# Design review of a minibinder against Kocuria arsenate reductase ArsC

The starting design is a 64-residue minibinder that lays two helices and their connecting loop against a largely helical face of ArsC, an arsenate reductase from Kocuria. Nothing here was measured experimentally: the structures and binding effects are all computational predictions.

Target sequence: MTEQKTDLQNPRVLRQVSEHLADRYAGVFFPELVERCVAESYAGLARQARIPTYLAPMALHGAADRLRALAREQRRPVCQVLFVDDHDTGPAAVAAALLAEHARAAVVARSAGISPGTTLDQHAVRLLAEHGADPAAATPKPLTDPILAAADWVIVLGTHELGPIEEGTHCQSWPAQDLLGTAQDTDGGTGVTAELETRVQALWLEITAGAGSEPVREQA

Starting binder sequence: SKRKELMSLMFDVMDFDMDIILKELAKDGFDPDNPTESETEFLDSYFENFFEFWEKKFEEVDNQ

Here is the predicted structure of the unmutated complex.
Amino acid sequence: MTEQKTDLQNPRVLRQVSEHLADRYAGVFFPELVERCVAESYAGLARQARIPTYLAPMALHGAADRLRALAREQRRPVCQVLFVDDHDTGPAAVAAALLAEHARAAVVARSAGISPGTTLDQHAVRLLAEHGADPAAATPKPLTDPILAAADWVIVLGTHELGPIEEGTHCQSWPAQDLLGTAQDTDGGTGVTAELETRVQALWLEITAGAGSEPVREQA
Amino acid sequence: SKRKELMSLMFDVMDFDMDIILKELAKDGFDPDNPTESETEFLDSYFENFFEFWEKKFEEVDNQ
């Protein structure tokens, strides 16, 4: 920051803006969409910029405003399920993969951490691969307002207290102990614990029962 | 890192401040494609001060 001469037209600043918004919307929008929104917001402003000090702030706000609108207008024809744990390095990510395997295209399952770790646990990497998820795409993500707002179901692994939950969002807490199989017993071999499998199956049954009666989101 | 966390906070505040400013300017018919000289001077002055404040904060973190 100290070496900027015309900060608001500096490609480095726009890259930093793009990185900030991509982090904020991790798990909601792909980084490429975020980068495009920032670039489009900036390009629309650049023609008239003779005094560029407010250009990056205005581009940031324009992109953020568009992303907020897209998140609000996003129609979700499938149920959105969010799993939350401490670090998003294991149990939540694996639970999301298991649900996606059961539900296929009927749900979008995501995970987030209250204090996200740096990388997935090695046991989680193996389990994700065994259940059809790409471990490289399951990078630990923070629990953010956008990812929480996108969820129709929020499942907390452990005793964590979340902030206010939107009315109409289904929220459950699951005990966190031994969900990925302690060293003592991995029922039936290399898979997840019977406890986690049972809870995911029960959740899927609840989701399908609600989808049959409600809440199917009204198409605005 | 502390610097990354501070940068994230700066951008959140930047977005919040710009939202308030644009909403106030819109009451008087602000057009972002064709700002008046007065509007441009206000926006530039505000964000010059904004960046001076935040550069000082980054210097404090860098010196710890």

On the binder's first helix, F11 rests against target Q16, V17, H20 and L60, while M14 and M18 cover the area around target P57. Binder D12 and D15 form salt bridges with target R24 and R68, respectively. On the second helix, L43 and F47 lie against target Y54, and D44 hydrogen-bonds to target T53. Each variant is built on, and compared with, the current lead, which is initially this design.

1. With S8N introduced, the binder's predicted affinity for the target holds steady. The first-helix serine only grazes target H20, whereas asparagine rests against it and makes a hydrogen bond. That bond may simply replace one to water, and the edit is not kept.

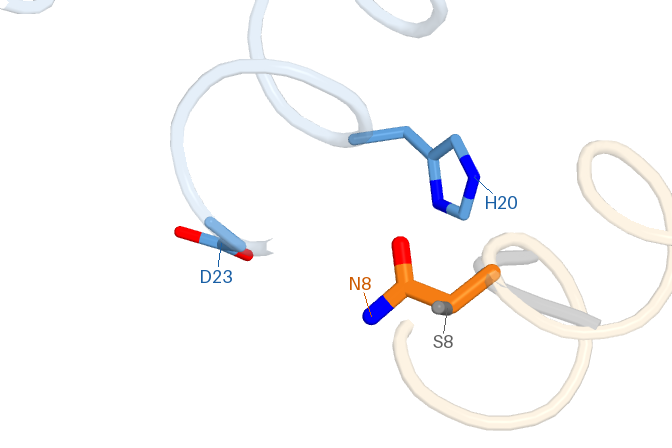
Binder edit S8N beside target H20 and D23, with the old side chain gray, the new one orange and target residues blue. In every panel, a dashed line is a polar contact in that particular model; a bond that most other predictions lack is treated as absent in the text.

2. The F51Y variant shows unchanged binding in the prediction. On the second helix, phenylalanine touches target L8 and P57. Tyrosine keeps L8 but trades P57 for target T53, hydrogen-bonding to its backbone. The trade appears even, and F51 stays.

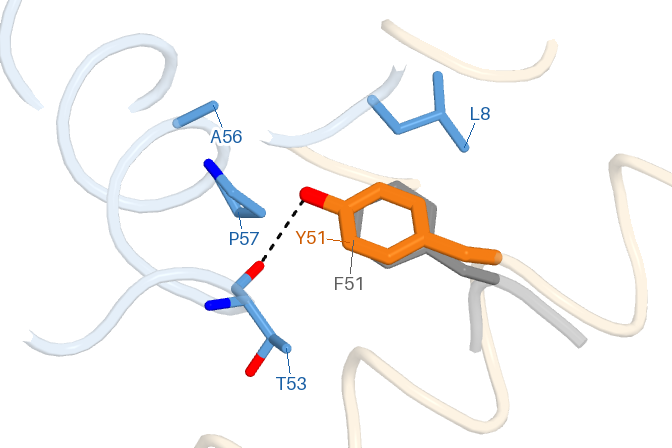
Binder edit F51Y with target L8, T53, A56 and P57.

3. M18R/E55A probably impairs binding severely. Binder M18 sits among target P57, M58 and H61, while E55 only brushes target D7. The variant cannot be placed reliably on the target, so its contacts are unknown. Putting a charge into a largely nonpolar patch is the likelier cause, but the edits are not tested separately. Both are dropped.

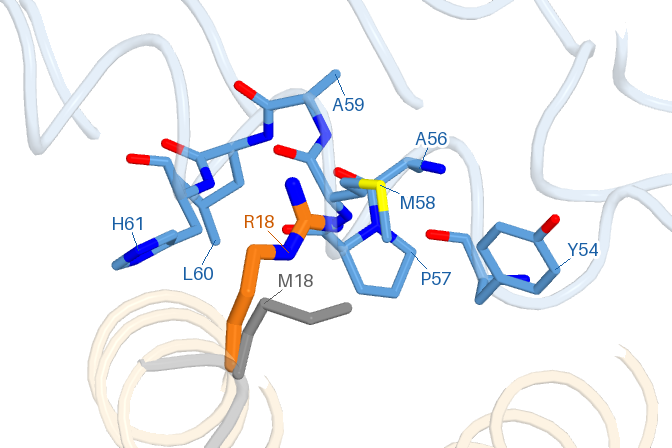
Binder edit M18R, overlaid on the earlier pose, with target residues including P57, M58 and H61.

4. F51L has no appreciable effect on predicted binding. Leucine retains target L8 and loses P57, while binder D44 rearranges its contacts with target T53 and Y54. An aromatic ring seems dispensable here, but removing it gains nothing, so the current lead stands.

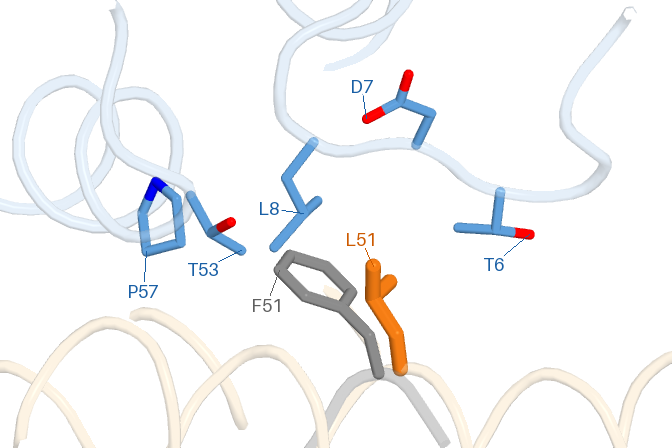
Binder edit F51L with target T6, D7, L8, T53 and P57.

5. If the binder is given L22K, it will likely bind the target no differently. Leucine leans on target H61; lysine does too, adding a hydrogen bond and reaching target M58. Binder D19 also takes over from D15 in bonding to H61. Lysine's long carbon chain may stand in for leucine, and the edit is not adopted.

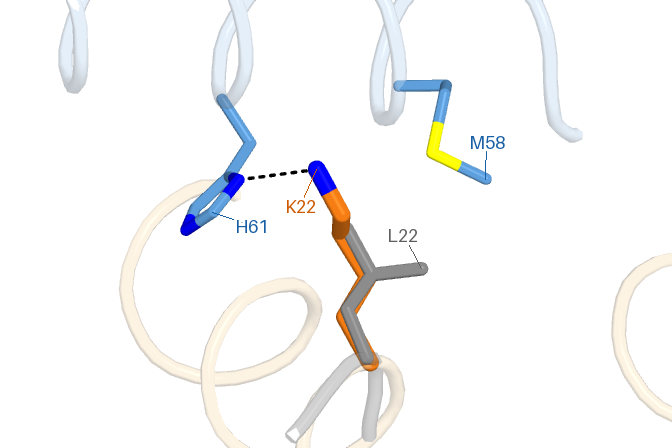
Binder edit L22K with target M58 and H61.

6. With R3Y introduced, computed affinity stays about level. Neither side chain makes lasting contact with the target from this early position in the first helix, which plausibly explains the indifference. R3 remains.

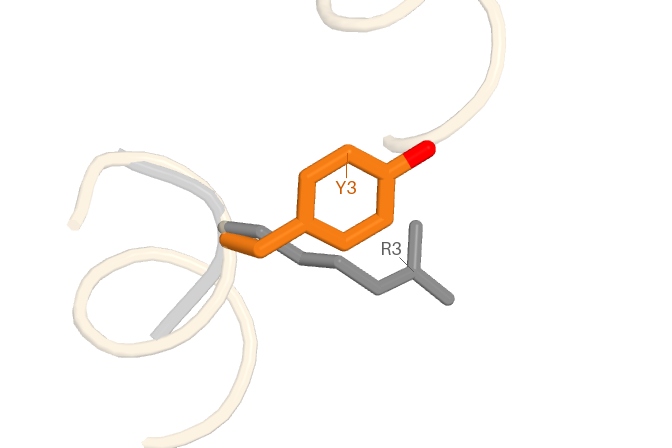
Binder edit R3Y, with no target residue near enough to draw.

7. The P32Y variant shows essentially unchanged modelled binding. The loop proline's backbone hydrogen-bonds to target Q48. Tyrosine instead lies against target L45 and M58 and bonds to the M58 backbone. The new contacts may only offset the lost one, and P32 is retained.

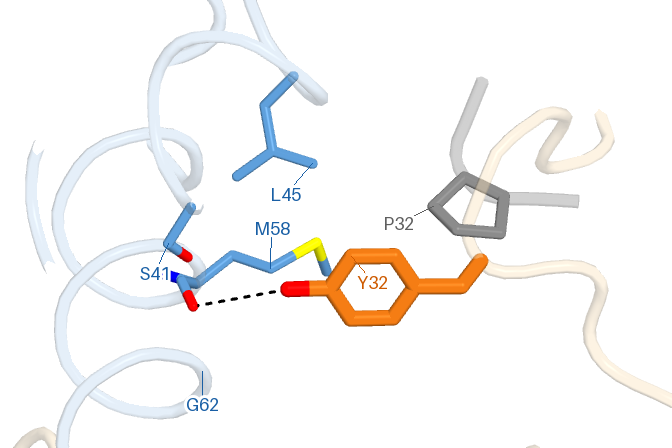
Binder edit P32Y with target S41, L45, M58 and G62.

8. M14I/F58L probably makes no difference to binding. Isoleucine covers target P57 and L60 as methionine does, and binder position 58 has no consistent contact before or after. The pose shifts and binder D15 leaves target L60, but the two nonpolar swaps seem tolerated together. Neither is carried forward.

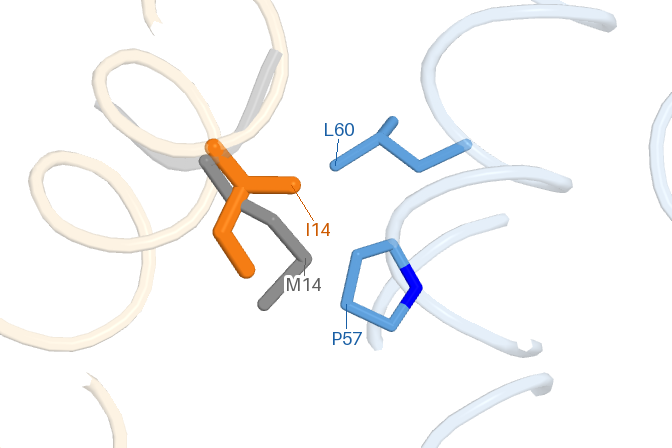
Binder edit M14I with target P57 and L60.

9. D44A greatly improves predicted binding. Aspartate hydrogen-bonds to target T53 and rests on Y54, whereas alanine only skims target I51, T53 and Y54. The binder shifts, and its hydrogen bond to target H61 passes from D15 to D19, a switch that brings no gain in variants 5 and 7. The contacts alone do not explain the result. Possibly the aspartate costs more to strip of water than its bonds repay, or a smaller residue lets the helix settle better. This variant becomes the current lead.

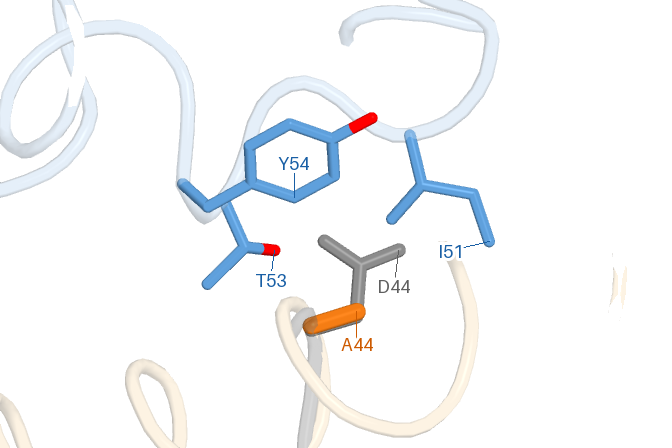
Binder edit D44A with target I51, T53 and Y54.

10. Given A44L, the binder will likely bind the target worse. Leucine presses on target T53 where alanine makes only light contact, and the pose moves, bringing binder E55 against target K5. Since both aspartate and leucine trail alanine, small size seems to matter here, beyond simply lacking a charge. A44 stays.

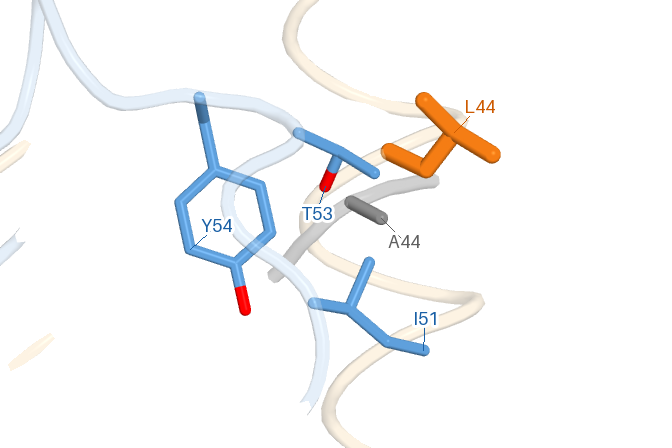
Binder edit A44L with target I51, T53 and Y54.

11. With D15Y/D33Y introduced, predicted affinity rises. Binder position 15 gives up target L60 and the salt bridge to R68, and its new ring lies on target H61 and A64 and hydrogen-bonds to D65. In the loop, position 33 goes from grazing target Q48 to covering G44 and L45. The pose shifts, and binder L43 reaches target M58. Either ring could help by burying more surface, and this comparison cannot divide the credit. Both edits enter the current lead.

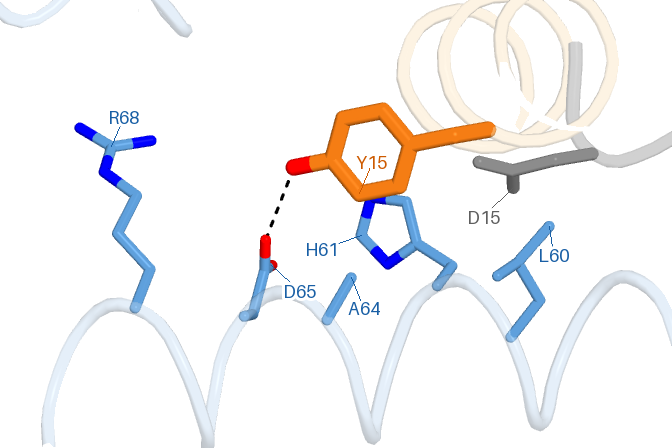
Binder edit D15Y with target L60, H61, A64, D65 and R68.

12. The F51Y variant, built on this newer lead, shows unchanged predicted binding. Firm contact with target L8 and P57 gives way to glancing contact with T6, T53, A56 and P57, and binder L43 loses target M58. Position 51 again appears forgiving, and phenylalanine is kept.

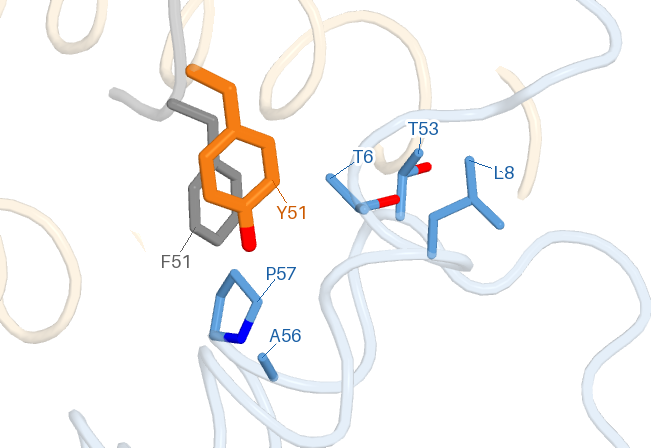
Binder edit F51Y with target T6, L8, T53, A56 and P57.

13. L43V probably impairs binding. Leucine spans target Y54 and M58, but the shorter valine reaches only Y54. A new salt bridge from binder K4 to target D23 does not compensate, nor does easing the like-charge approach of binder D19 to target D65. Lost reach may contribute, although variant 12 loses the same M58 contact harmlessly, so valine's poorer fit to a helix may also count. L43 stays.

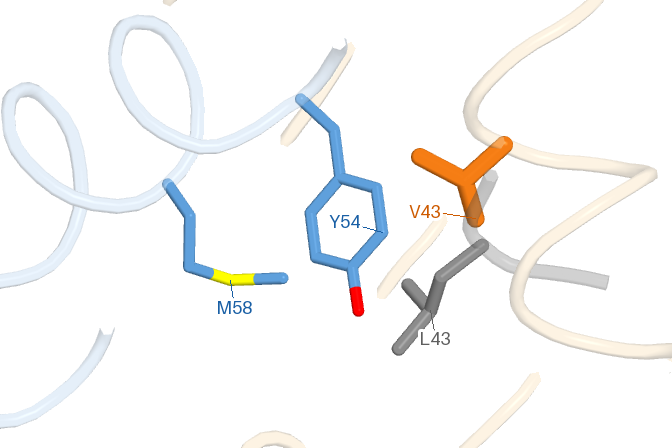
Binder edit L43V with target Y54 and M58.

14. F58Y has no clear effect on computed binding. In the current lead, binder F58 touches target L8, while tyrosine finds no stable partner. That contact seems to be worth little, and the edit is set aside.

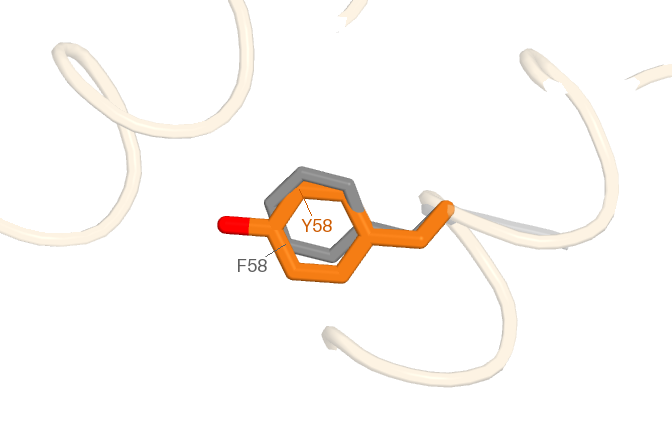
Binder edit F58Y, with no target residue near enough to draw.

15. If the binder is given T40E, it will likely bind the target better. Threonine touches only target I51. Glutamate extends along target A49, R50 and Y54, forms a salt bridge with R50, and hydrogen-bonds to Y54 and the backbone of R50 and I51. Binder P35 and E37 also engage R50. This target loop appears to offer what a carboxylate needs, a positive charge alongside hydrogen-bond donors. The edit joins the current lead.

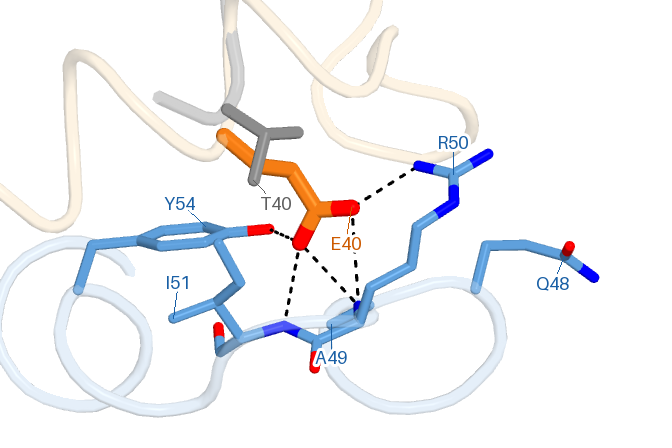
Binder edit T40E with target Q48, A49, R50, I51 and Y54.

16. With Y15F/F47I introduced, predicted affinity falls. Binder F15 lies on target L60, H61 and A64 but lacks the hydroxyl that bonds to D65. Binder I47 keeps target Y54 and P57 and adds T53; nearby, binder F51 loses P57 and E40 gains contact with target I51. The missing hydroxyl, the loss of the ring at 47, or both could be responsible. Neither edit is kept.

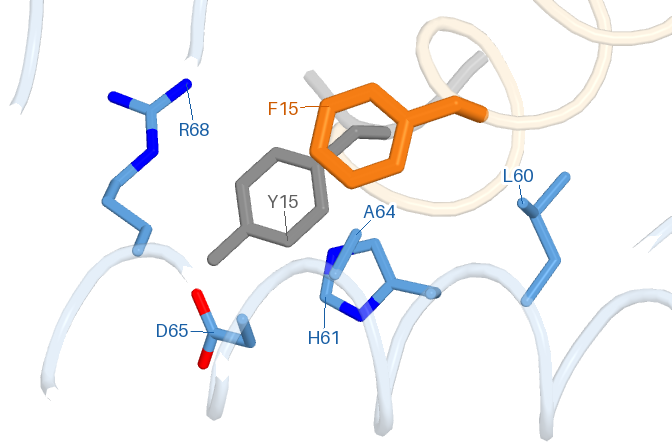
Binder edit Y15F with target L60, H61, A64, D65 and R68.

17. The D19P variant shows far poorer modelled binding. Proline still touches target H61 but loses aspartate's hydrogen bond to it. As the pose shifts, binder F11 leaves target L60 and binder Y15 loses its bond to target D65, and new contacts with target R24 and M58 do not make up for this. Proline has no backbone NH and probably distorts the first helix. D19 is retained.

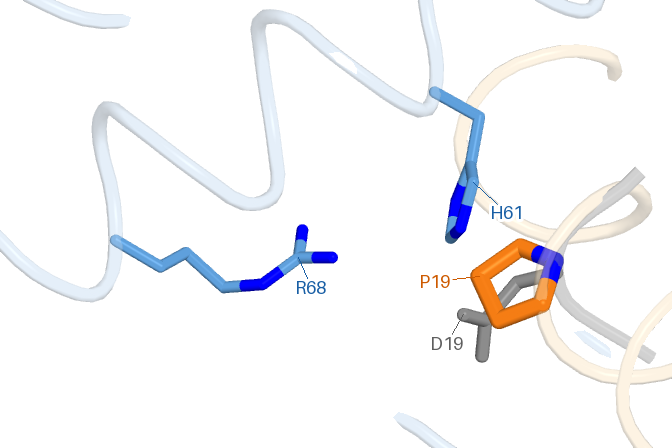
Binder edit D19P with target H61 and R68.

18. Y15D weakens predicted binding. The restored aspartate touches target L60 and H61 and forms a salt bridge with R24, but gives up A64 and the bond to D65. Because binder Y33 stays in place, this reversal shows that Y15 contributes in its own right, plausibly by combining a broad ring with a donor for the target's acid. Y15 stays.

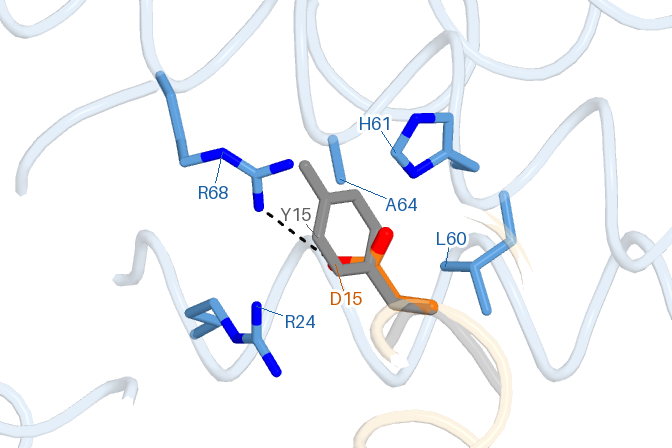
Binder edit Y15D with target R24, L60, H61, A64 and R68.

The best design overall is variant 15, which carries D15Y/D33Y/T40E/D44A. It is predicted to bind far better than the starting design, and its interface is modelled with confidence.

Final binder sequence: SKRKELMSLMFDVMYFDMDIILKELAKDGFDPYNPTESEEEFLASYFENFFEFWEKKFEEVDNQ

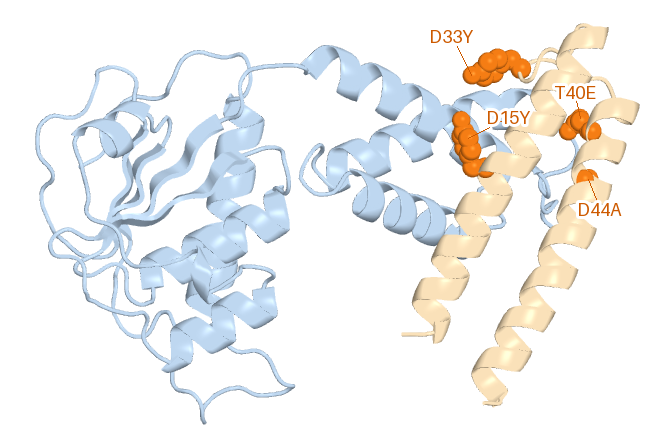
The whole final complex, with the target pale blue, the binder pale orange and the side chains of D15Y/D33Y/T40E/D44A as orange spheres.

The predictions favor a binder that covers target Y54, P57, M58 and L60 with nonpolar side chains, here F11, M14, M18, F30, L43 and F47. Of these, only position 43 is tested alone, and it prefers leucine to valine. Around that core, they favor a small residue at binder position 44, glutamate at 40 to meet the target's R50 loop, and tyrosine at 15 to reach target H61, A64 and D65. Binder Y33 fits against target G44 and L45, though its separate value is unknown, and the substitutions tried at binder positions 3, 8, 14, 22, 32, 51 and 58 offer little. The predictions argue against aspartate or a bulky leucine at 44, aspartate at 15, proline within the first helix at 19, and the pairs M18R/E55A and Y15F/F47I. An extra hydrogen bond or salt bridge is not enough by itself: polar groups appear to pay off where both their reach and their partners suit the site.